The target is a PrcB C-terminal domain-containing protein from Bacteroidales.

Target sequence: MCACDSESEDFIYKEYELPAKAGALELDIETDKAVLINDEAEFQRVFSNFPNAKAVDFKNYTLLLVKGVSTSGIRSIEKTILKTDNKYMFTIQVNKNIAAVMEPWCLAYIIPKTSEENIILSVTYELL

Starting minibinder sequence: QVEAQTDDGKRGSLRRVLAIMRRQLARLRRRRAAGEEDVAEQIEFLEEAEIKLLKQIRKEEAQ

Predicted structure:
Amino acid sequence: MCACDSESEDFIYKEYELPAKAGALELDIETDKAVLINDEAEFQRVFSNFPNAKAVDFKNYTLLLVKGVSTSGIRSIEKTILKTDNKYMFTIQVNKNIAAVMEPWCLAYIIPKTSEENIILSVTYELL
Amino acid sequence: QVEAQTDDGKRGSLRRVLAIMRRQLARLRRRRAAGEEDVAEQIEFLEEAEIKLLKQIRKEEAQ
Repeated sequence: MCACDSESEDFIYKEYELPAKAGALELDIETDKAVLINDEAEFQRVFSNFPNAKAVDFKNYTLLLVKGVSTSGIRSIEKTILKTDNKYMFTIQVNKNIAAVMEPWCLAYIIPKTSEENIILSVTYELL
Repeated sequence: QVEAQTDDGKRGSLRRVLAIMRRQLARLRRRRAAGEEDVAEQIEFLEEAEIKLLKQIRKEEAQ
């Protein structure tokens, strides 16, 4: 009987489950930038207030975080990753509604081990 | 080789990837036409990726 290899090698990225919703998630990271966490020390620093945050295998993977604040309510967030060779373009489209609120958002992904020069971020806000 | 993954976590066919890429490229070009300077790298990436993707599609459909 053949031991089958994992199909995980076919994915480009996997969503990382954050330990809290965006409104309660206070991470020490910059907004409107792709933040790459590549080691346990940086992970513990960023998630210091969330000891239950899920572990990441930083030998093989990078944790990508993108944090922002919408100037009105969020109807939906569309996410797409394009990969060519060793570069990734993360496209995030925040579809807003007319509610007059400041609404934070945060997205997190596990991707194959990489560095910041290989990531291109595109964040767009659309009303309606 | 060009690949894409969307909200459903599944990879698309090459034709679906092309459609996604072209939608994004059109949006970025409109932003550039409106005077945004910060989109050049994004447009350049997508233009290079489109060339590669069209070659992939042509090769696959010729078989």

All structures and binding outcomes here are computed predictions, with no experimental measurements behind them.

Step 1. In the binder, loop residue R11 rests against target D10 and F11, V17 in the first helix grazes target L82, and E41 in the second helix meets target I120. Would R11->Q, V17->F and E41->L hurt the starting design's grip?

Result: Yes, predicted binding is far weaker, and the starting design stays. The variant has no reliable placement on the target, so contacts cannot show which replacement is responsible.

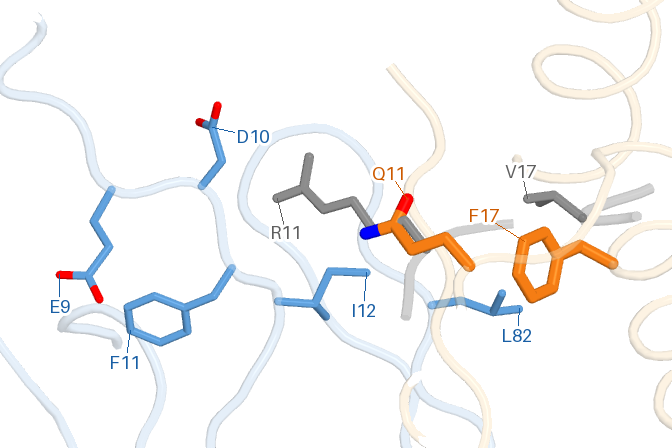
R11->Q and V17->F near target D10, F11 and L82, with old side chains in gray, new ones in orange and target residues in blue. Each close-up shows one of several predicted models, with close polar atoms joined by dashes; the text counts only contacts that most of the models share.

Step 2. The backbone of binder strand residue T6 hydrogen-bonds to target Y13. In the binder's adjoining loop, D7 touches target E78 and bonds to the backbone of target K79, while binder E41 meets target I120. What verdict would you give T6->V, D7->N and E41->Q?

Result: Favourable; predicted binding goes up, and all three replacements enter the best design so far. N7 keeps the K79 bonds and takes over the backbone bond to Y13, V6 makes only light contact, and Q41 still meets I120. Removing negative charge near target E78 may help, though that change is not tested alone.

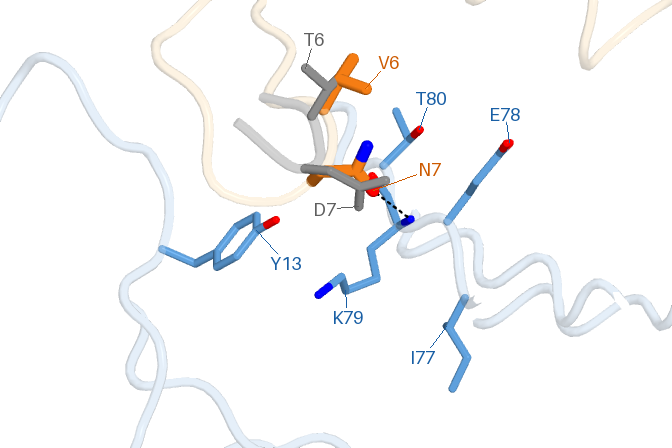
D7->N and T6->V near target Y13, E78, K79 and T80.

Step 3. Binder strand residue Q5 lies against target F11, I12 and Y13, hydrogen-bonding to the backbones of I12, Y13 and I81. Binder M21, in the first helix, contacts target L82. Do Q5->Y and M21->I enhance affinity over the best design so far?

Result: Yes, predicted affinity is greatly enhanced, and both are carried forward. Y5 gives up the side-chain hydrogen bonds but keeps the backbone pairing with I81 and the packing against I12 and Y13, while I21 stays on L82. The aromatic ring may suit that largely nonpolar patch, or the more rigid isoleucine may fit L82 better.

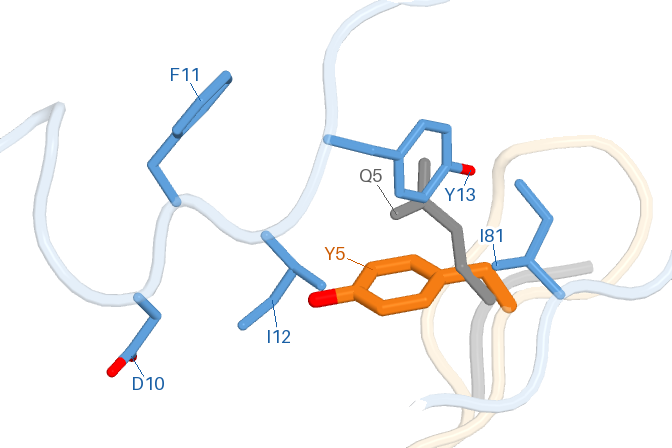
Q5->Y near target F11, I12, Y13 and I81.

Step 4. On the binder's second helix, Q42 contacts target M89 and I120 and bonds to the backbone of target L121. Binder L46 also touches M89, and binder K52 forms a salt bridge with target D85. Do Q42->M, L46->M and K52->R weaken or strengthen the grip?

Result: They weaken the predicted grip sharply and are dropped. Both methionines touch M89, M46 reaches target L82, and R52 keeps the salt bridge while adding target T84. Methionine cannot supply glutamine's hydrogen bond to L121, which may outweigh the added packing.

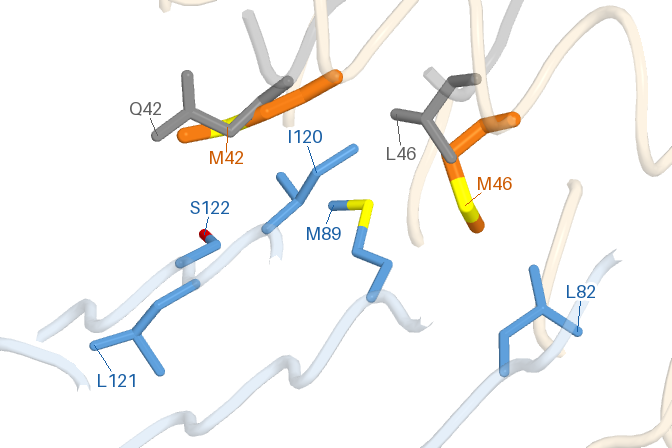
Q42->M and L46->M near target L82, M89, I120 and L121.

Step 5. Binder strand residue V2 sits against target T84, binder loop residue K10 has no lasting contact, and binder K52 pairs with target D85. Would V2->I, K10->D and K52->A hurt the binder's hold?

Result: Yes, binding is expected to weaken, so none is kept. I2 still meets T84 and D10 stays free of the target, but A52 loses the salt bridge, a plausible cause of the decline.

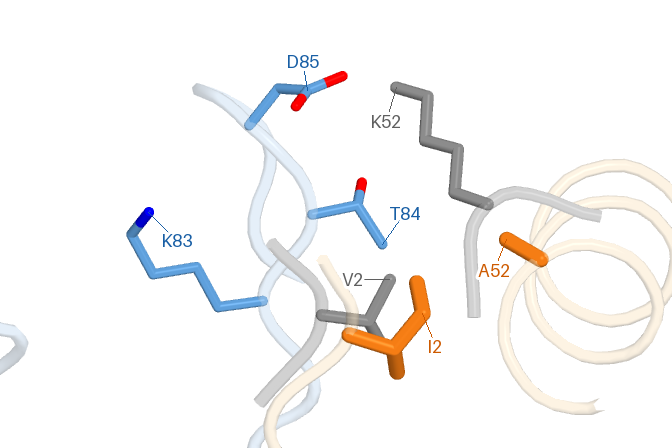
V2->I and K52->A near target K83, T84 and D85.

Step 6. Binder Y5 covers target I12 and Y13. Binder Q42 and L46 share target M89, with Q42 also bonding to target L121. How would you judge Y5->I, Q42->P and L46->H?

Result: Unfavourable; modelled binding falls steeply, and the variant is set aside. I5 loses I12, P42 loses the L121 bond, and H46 puts a polar ring against target L82 and M89. Proline may also strain the helix, so several causes are possible.

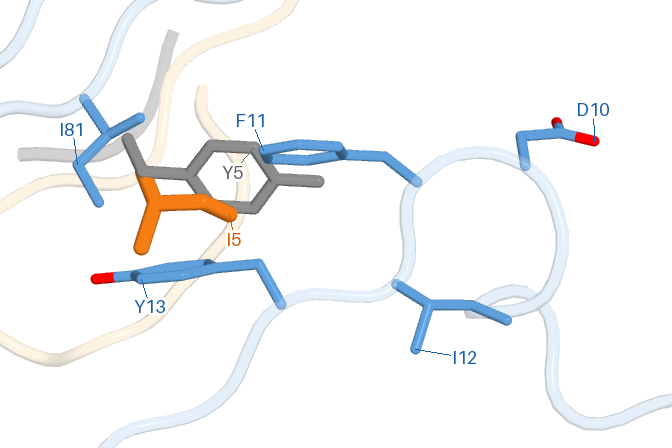
Y5->I near target I12, Y13 and I81.

Step 7. F45, on the binder's second helix, nestles among target L82, T84, K87, Y88, M89 and I120, and binder L46 adjoins M89. Do F45->L and L46->I give higher affinity than the best design so far?

Result: No, predicted affinity is much diminished, and neither is adopted. No dependable bound arrangement emerges. Leucine may be too small to fill the ring's place, although the replacement at position 46 could contribute.

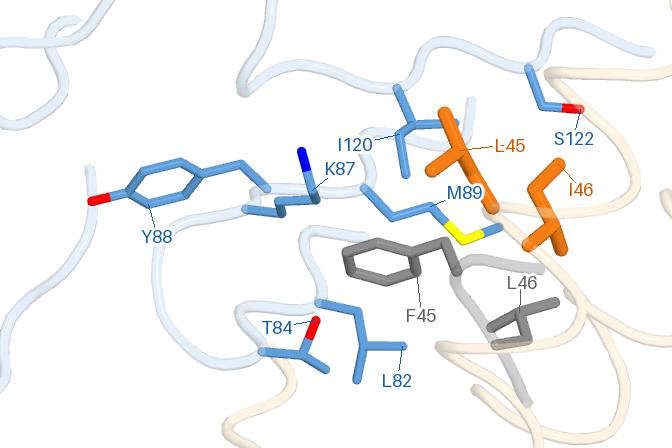
F45->L and L46->I near target L82, Y88, M89 and I120.

Step 8. On the binder's first helix, I20 brushes target T80 and L82, and R27 hydrogen-bonds to target Q93. Do I20->V and R27->K loosen or tighten the grip?

Result: They loosen the predicted grip and are discarded. K27 still bonds to Q93, but V20 no longer reaches L82, and binder D8 loses a salt bridge with target K79. These modest shifts do not single out a cause.

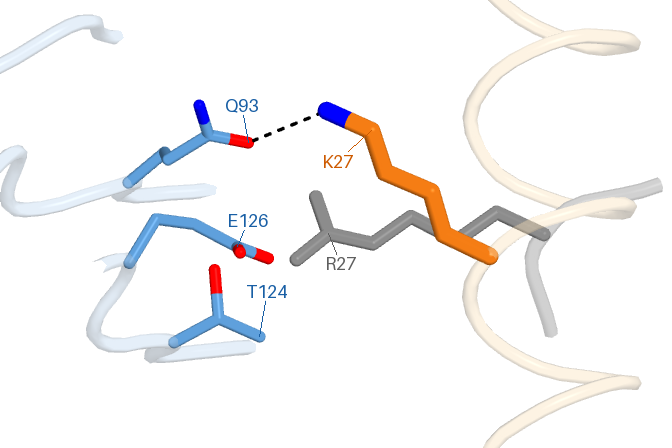
R27->K near target Q93, T124 and E126.

Step 9. In the binder's strand, E3 touches target I12 and pairs with the backbone of target K83, while V6 skims target K79 and T80. Would E3->F and V6->T harm binding?

Result: Yes, computed binding weakens, and the best design so far stands. F3 keeps the backbone pairing but leaves I12, T6 makes only faint contact, and binder F45 loses target L82. The bulky ring may fit poorly at position 3, but its effect cannot be separated from that of T6.

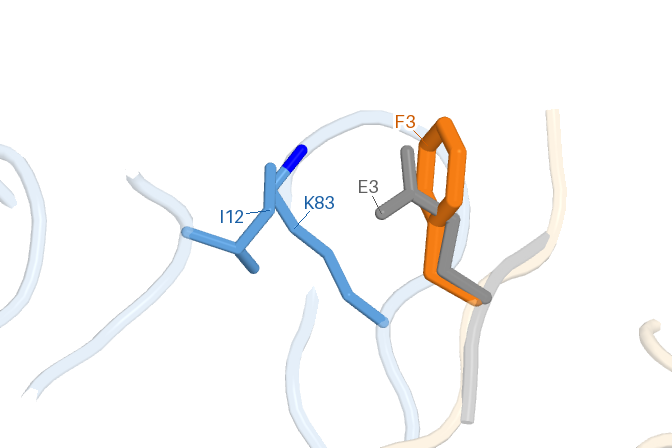
E3->F near target I12 and K83.

Step 10. Binder E3 again starts against target I12. Binder loop residue D8 bonds to target Y13 and forms a salt bridge with target K79, close to the like charge of target E15. What is your verdict on E3->L and D8->G?

Result: Favourable; predicted binding rises, and both join the best design so far. L3 keeps the I12 contact and the backbone pairing with target K83, while G8 only grazes Y13. Leucine plausibly suits the nonpolar I12, and relief of repulsion from E15 may offset the bonds lost with D8.

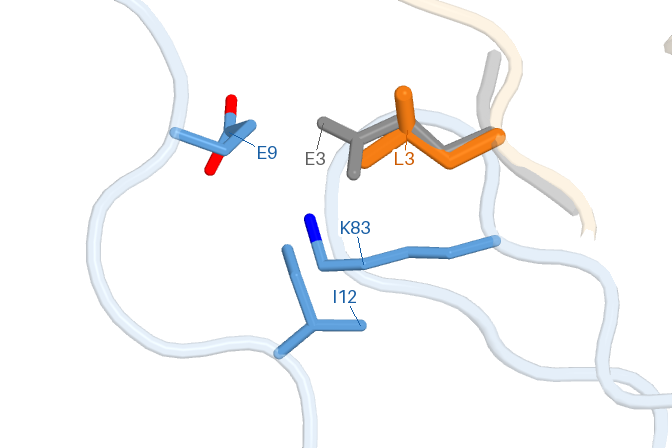
E3->L near target E9, I12 and K83.

Step 11. Binder V2 rests on target T84, and R31, in the binder's first helix, lightly touches target S122, V123 and T124. Do V2->E and R31->D improve on the affinity of the best design so far?

Result: No, predicted affinity is far lower, and both are rejected. The binder shifts: the E2 backbone bonds to target T80, binder A4 pairs with target L82, and binder L3 loses target I12 and K83. D31 has no stable contact. The new charges seem to disfavour the earlier strand alignment.

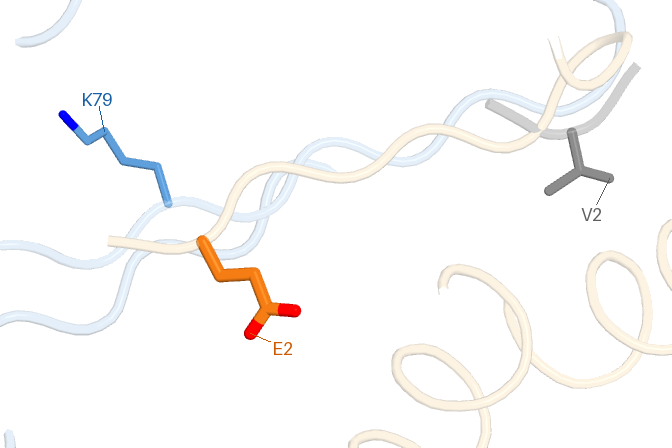
V2->E near target K79, with the old binder laid onto the new pose.

Step 12. Binder K10 has no persistent partner on the target, while binder R27 bonds to target Q93. Do K10->E and R27->K weaken or strengthen the hold?

Result: They greatly weaken the modelled hold and are not retained. E10 stays unengaged, K27 keeps the Q93 bond, and binder V2 loses target T84. The contacts do not explain so large a drop.

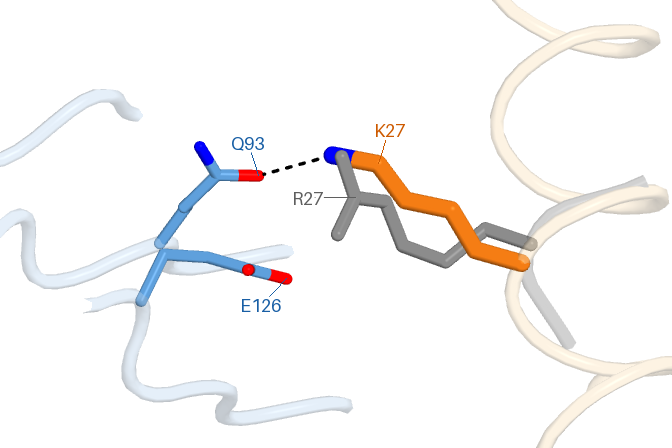
R27->K near target Q93 and E126.

Step 13. Binder Y5 lies on target I12 and Y13, and binder F45 occupies the patch around target L82, M89 and I120. Would Y5->R and F45->Q hurt the grip?

Result: Yes, binding is predicted to weaken severely, so both rings stay. The variant cannot be placed with confidence. Putting charged or polar groups at both packing sites probably sacrifices nonpolar contact.

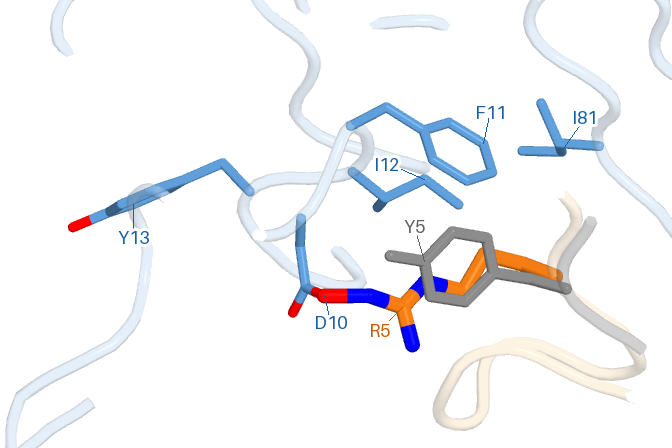
Y5->R near target I12, Y13 and I81.

Step 14. Binder L3 contacts target I12 and pairs with target K83, while binder F45 spans the surface from target T84 to I120. How would you rate L3->K and F45->L?

Result: Unfavourable; predicted binding drops a long way, and neither is kept. Again there is no trustworthy bound structure. Both variants containing L45 behave this way, which suggests that the ring matters, though each carries another replacement.

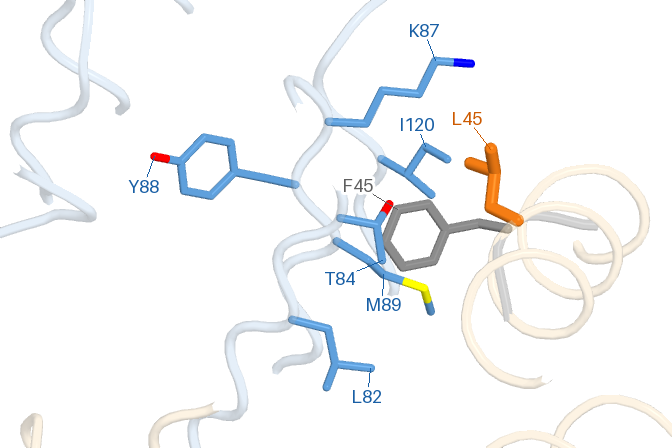
F45->L near target L82, Y88, M89 and I120, with the variant laid onto the earlier design's pose.

Step 15. Q1, at the binder's tip, brushes target K83, T84 and D85. Binder Q42 meets target M89 and I120 and bonds to target L121. Is affinity enhanced over the best design so far with Q1->Y and Q42->Y?

Result: No, computed affinity is greatly diminished, and the glutamines remain. Y1 stays peripheral, while Y42 keeps the L121 bond and extends its packing to L121 and target S122. However, binder V2 loses target T84, and binder Q24 loses its hydrogen bond to target T91. The added bulk may disturb the fit elsewhere.

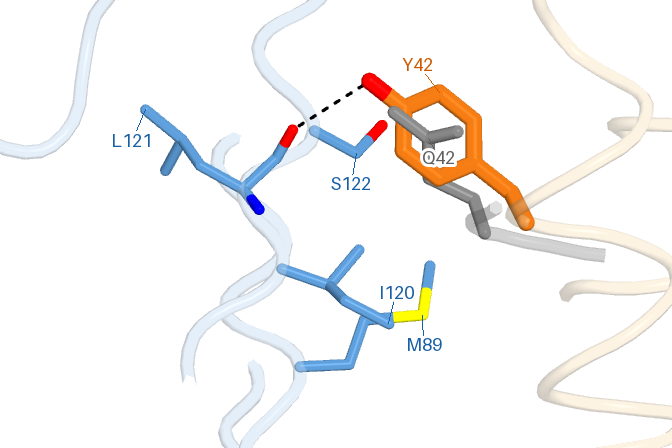
Q42->Y near target M89, I120, L121 and S122.

Step 16. Binder V2 touches target T84, Q24 in the binder's first helix contacts and hydrogen-bonds to target T91, and binder F45 sits by target L82 and M89. Do V2->L, Q24->L and F45->V loosen or tighten the grip?

Result: They loosen the predicted grip drastically and are left behind. No convincing complex emerges. Valine probably leaves much of the ring's space empty, and L24 has no side-chain group to bond with T91.

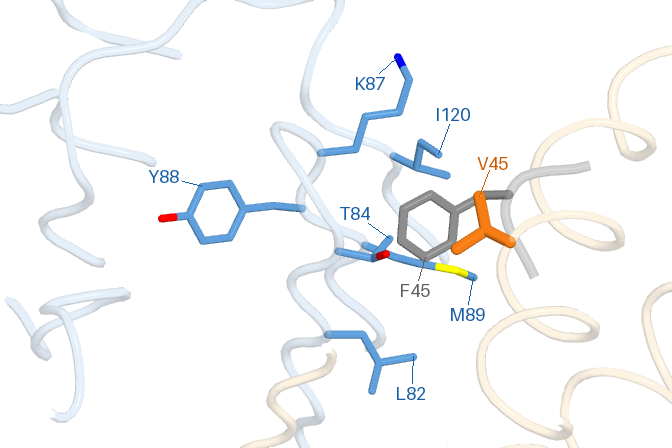
F45->V near target L82, T84, Y88, M89 and I120.

Step 17. Binder V2 meets target T84 at one end of the binder's strand. Just past the other end, binder N7 bonds to the backbone of target K79 through both its backbone and its side chain. Would V2->T and N7->K hurt binding?

Result: Yes, expected binding is far weaker, and the best design so far is unchanged. T2 only skims target K83, K7 loses the K79 bonds, and binder L3 and Y5 both leave target I12. The strand appears to slip, perhaps partly because K7 and K79 repel each other.

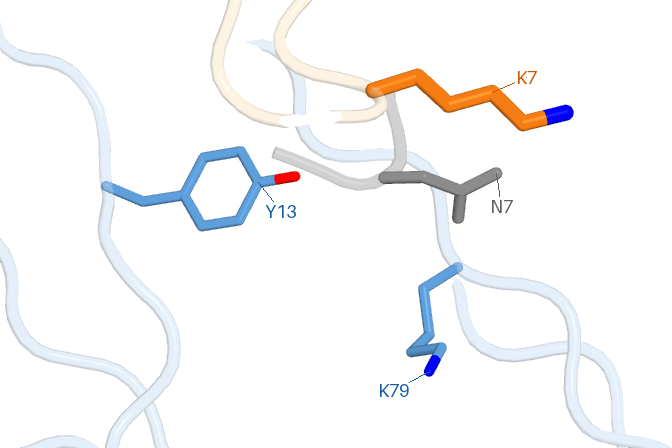
N7->K near target Y13 and K79, with the old binder laid onto the new pose.

Step 18. Binder V6 grazes target K79 and T80. On the binder's first helix, Q24 bonds to target T91 and R32 has no regular contact. What verdict would you give V6->T, Q24->M and R32->M?

Result: Unfavourable; predicted binding falls heavily, and none is carried forward. T6 settles against T80, M24 reaches target L82, M89 and T91, and M32 stays free. The T91 hydrogen bond disappears, as does the bond from binder Q42 to target L121, and the extra packing apparently fails to compensate.

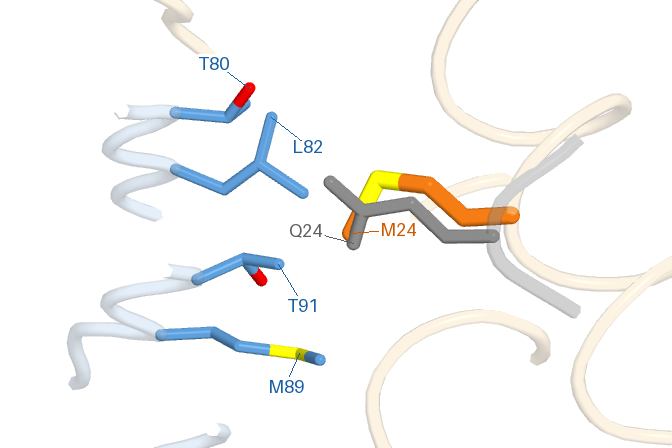
Q24->M near target T80, L82, M89 and T91.

The best design overall comes from step 10 and carries E3->L, Q5->Y, T6->V, D7->N, D8->G, M21->I and E41->Q. It is predicted to bind far better than the starting design, with a confidently modelled interface.

Final sequence: QVLAYVNGGKRGSLRRVLAIIRRQLARLRRRRAAGEEDVAQQIEFLEEAEIKLLKQIRKEEAQ

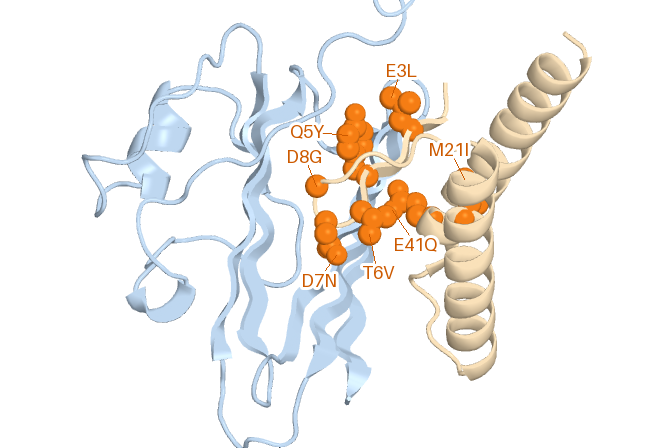
The whole final complex, with the target in pale blue, the binder in pale orange and side chains that differ from the start as orange spheres.

The predictions favour a binder whose positions 3, 5 and 7 pair with the backbone of target K83, I81 and K79. Along this stretch they prefer valine at 2 against target T84, leucine at 3 against target I12, tyrosine at 5 against target I12 and Y13, and uncharged asparagine and glycine at 7 and 8. Because the replacements come in groups, each individual preference is an inference.

On the binder's helices, the predictions favour the aromatic F45 in the patch around target L82, M89 and I120, supported by nonpolar I21 and L46. Polar binder residues complete the interface: Q24 bonds to target T91, R27 to target Q93 and Q42 to target L121, while K52 pairs with target D85.

The changes to avoid, by these predictions, are a smaller or polar side chain at binder position 45, a negative charge at 2, a positive charge at 7, and trading the hydrogen bonds at 24 and 42 for nonpolar packing. Even lysine for arginine at 27, or tyrosine for glutamine at 42, appears only in variants with weaker predicted binding, although each keeps its hydrogen bond.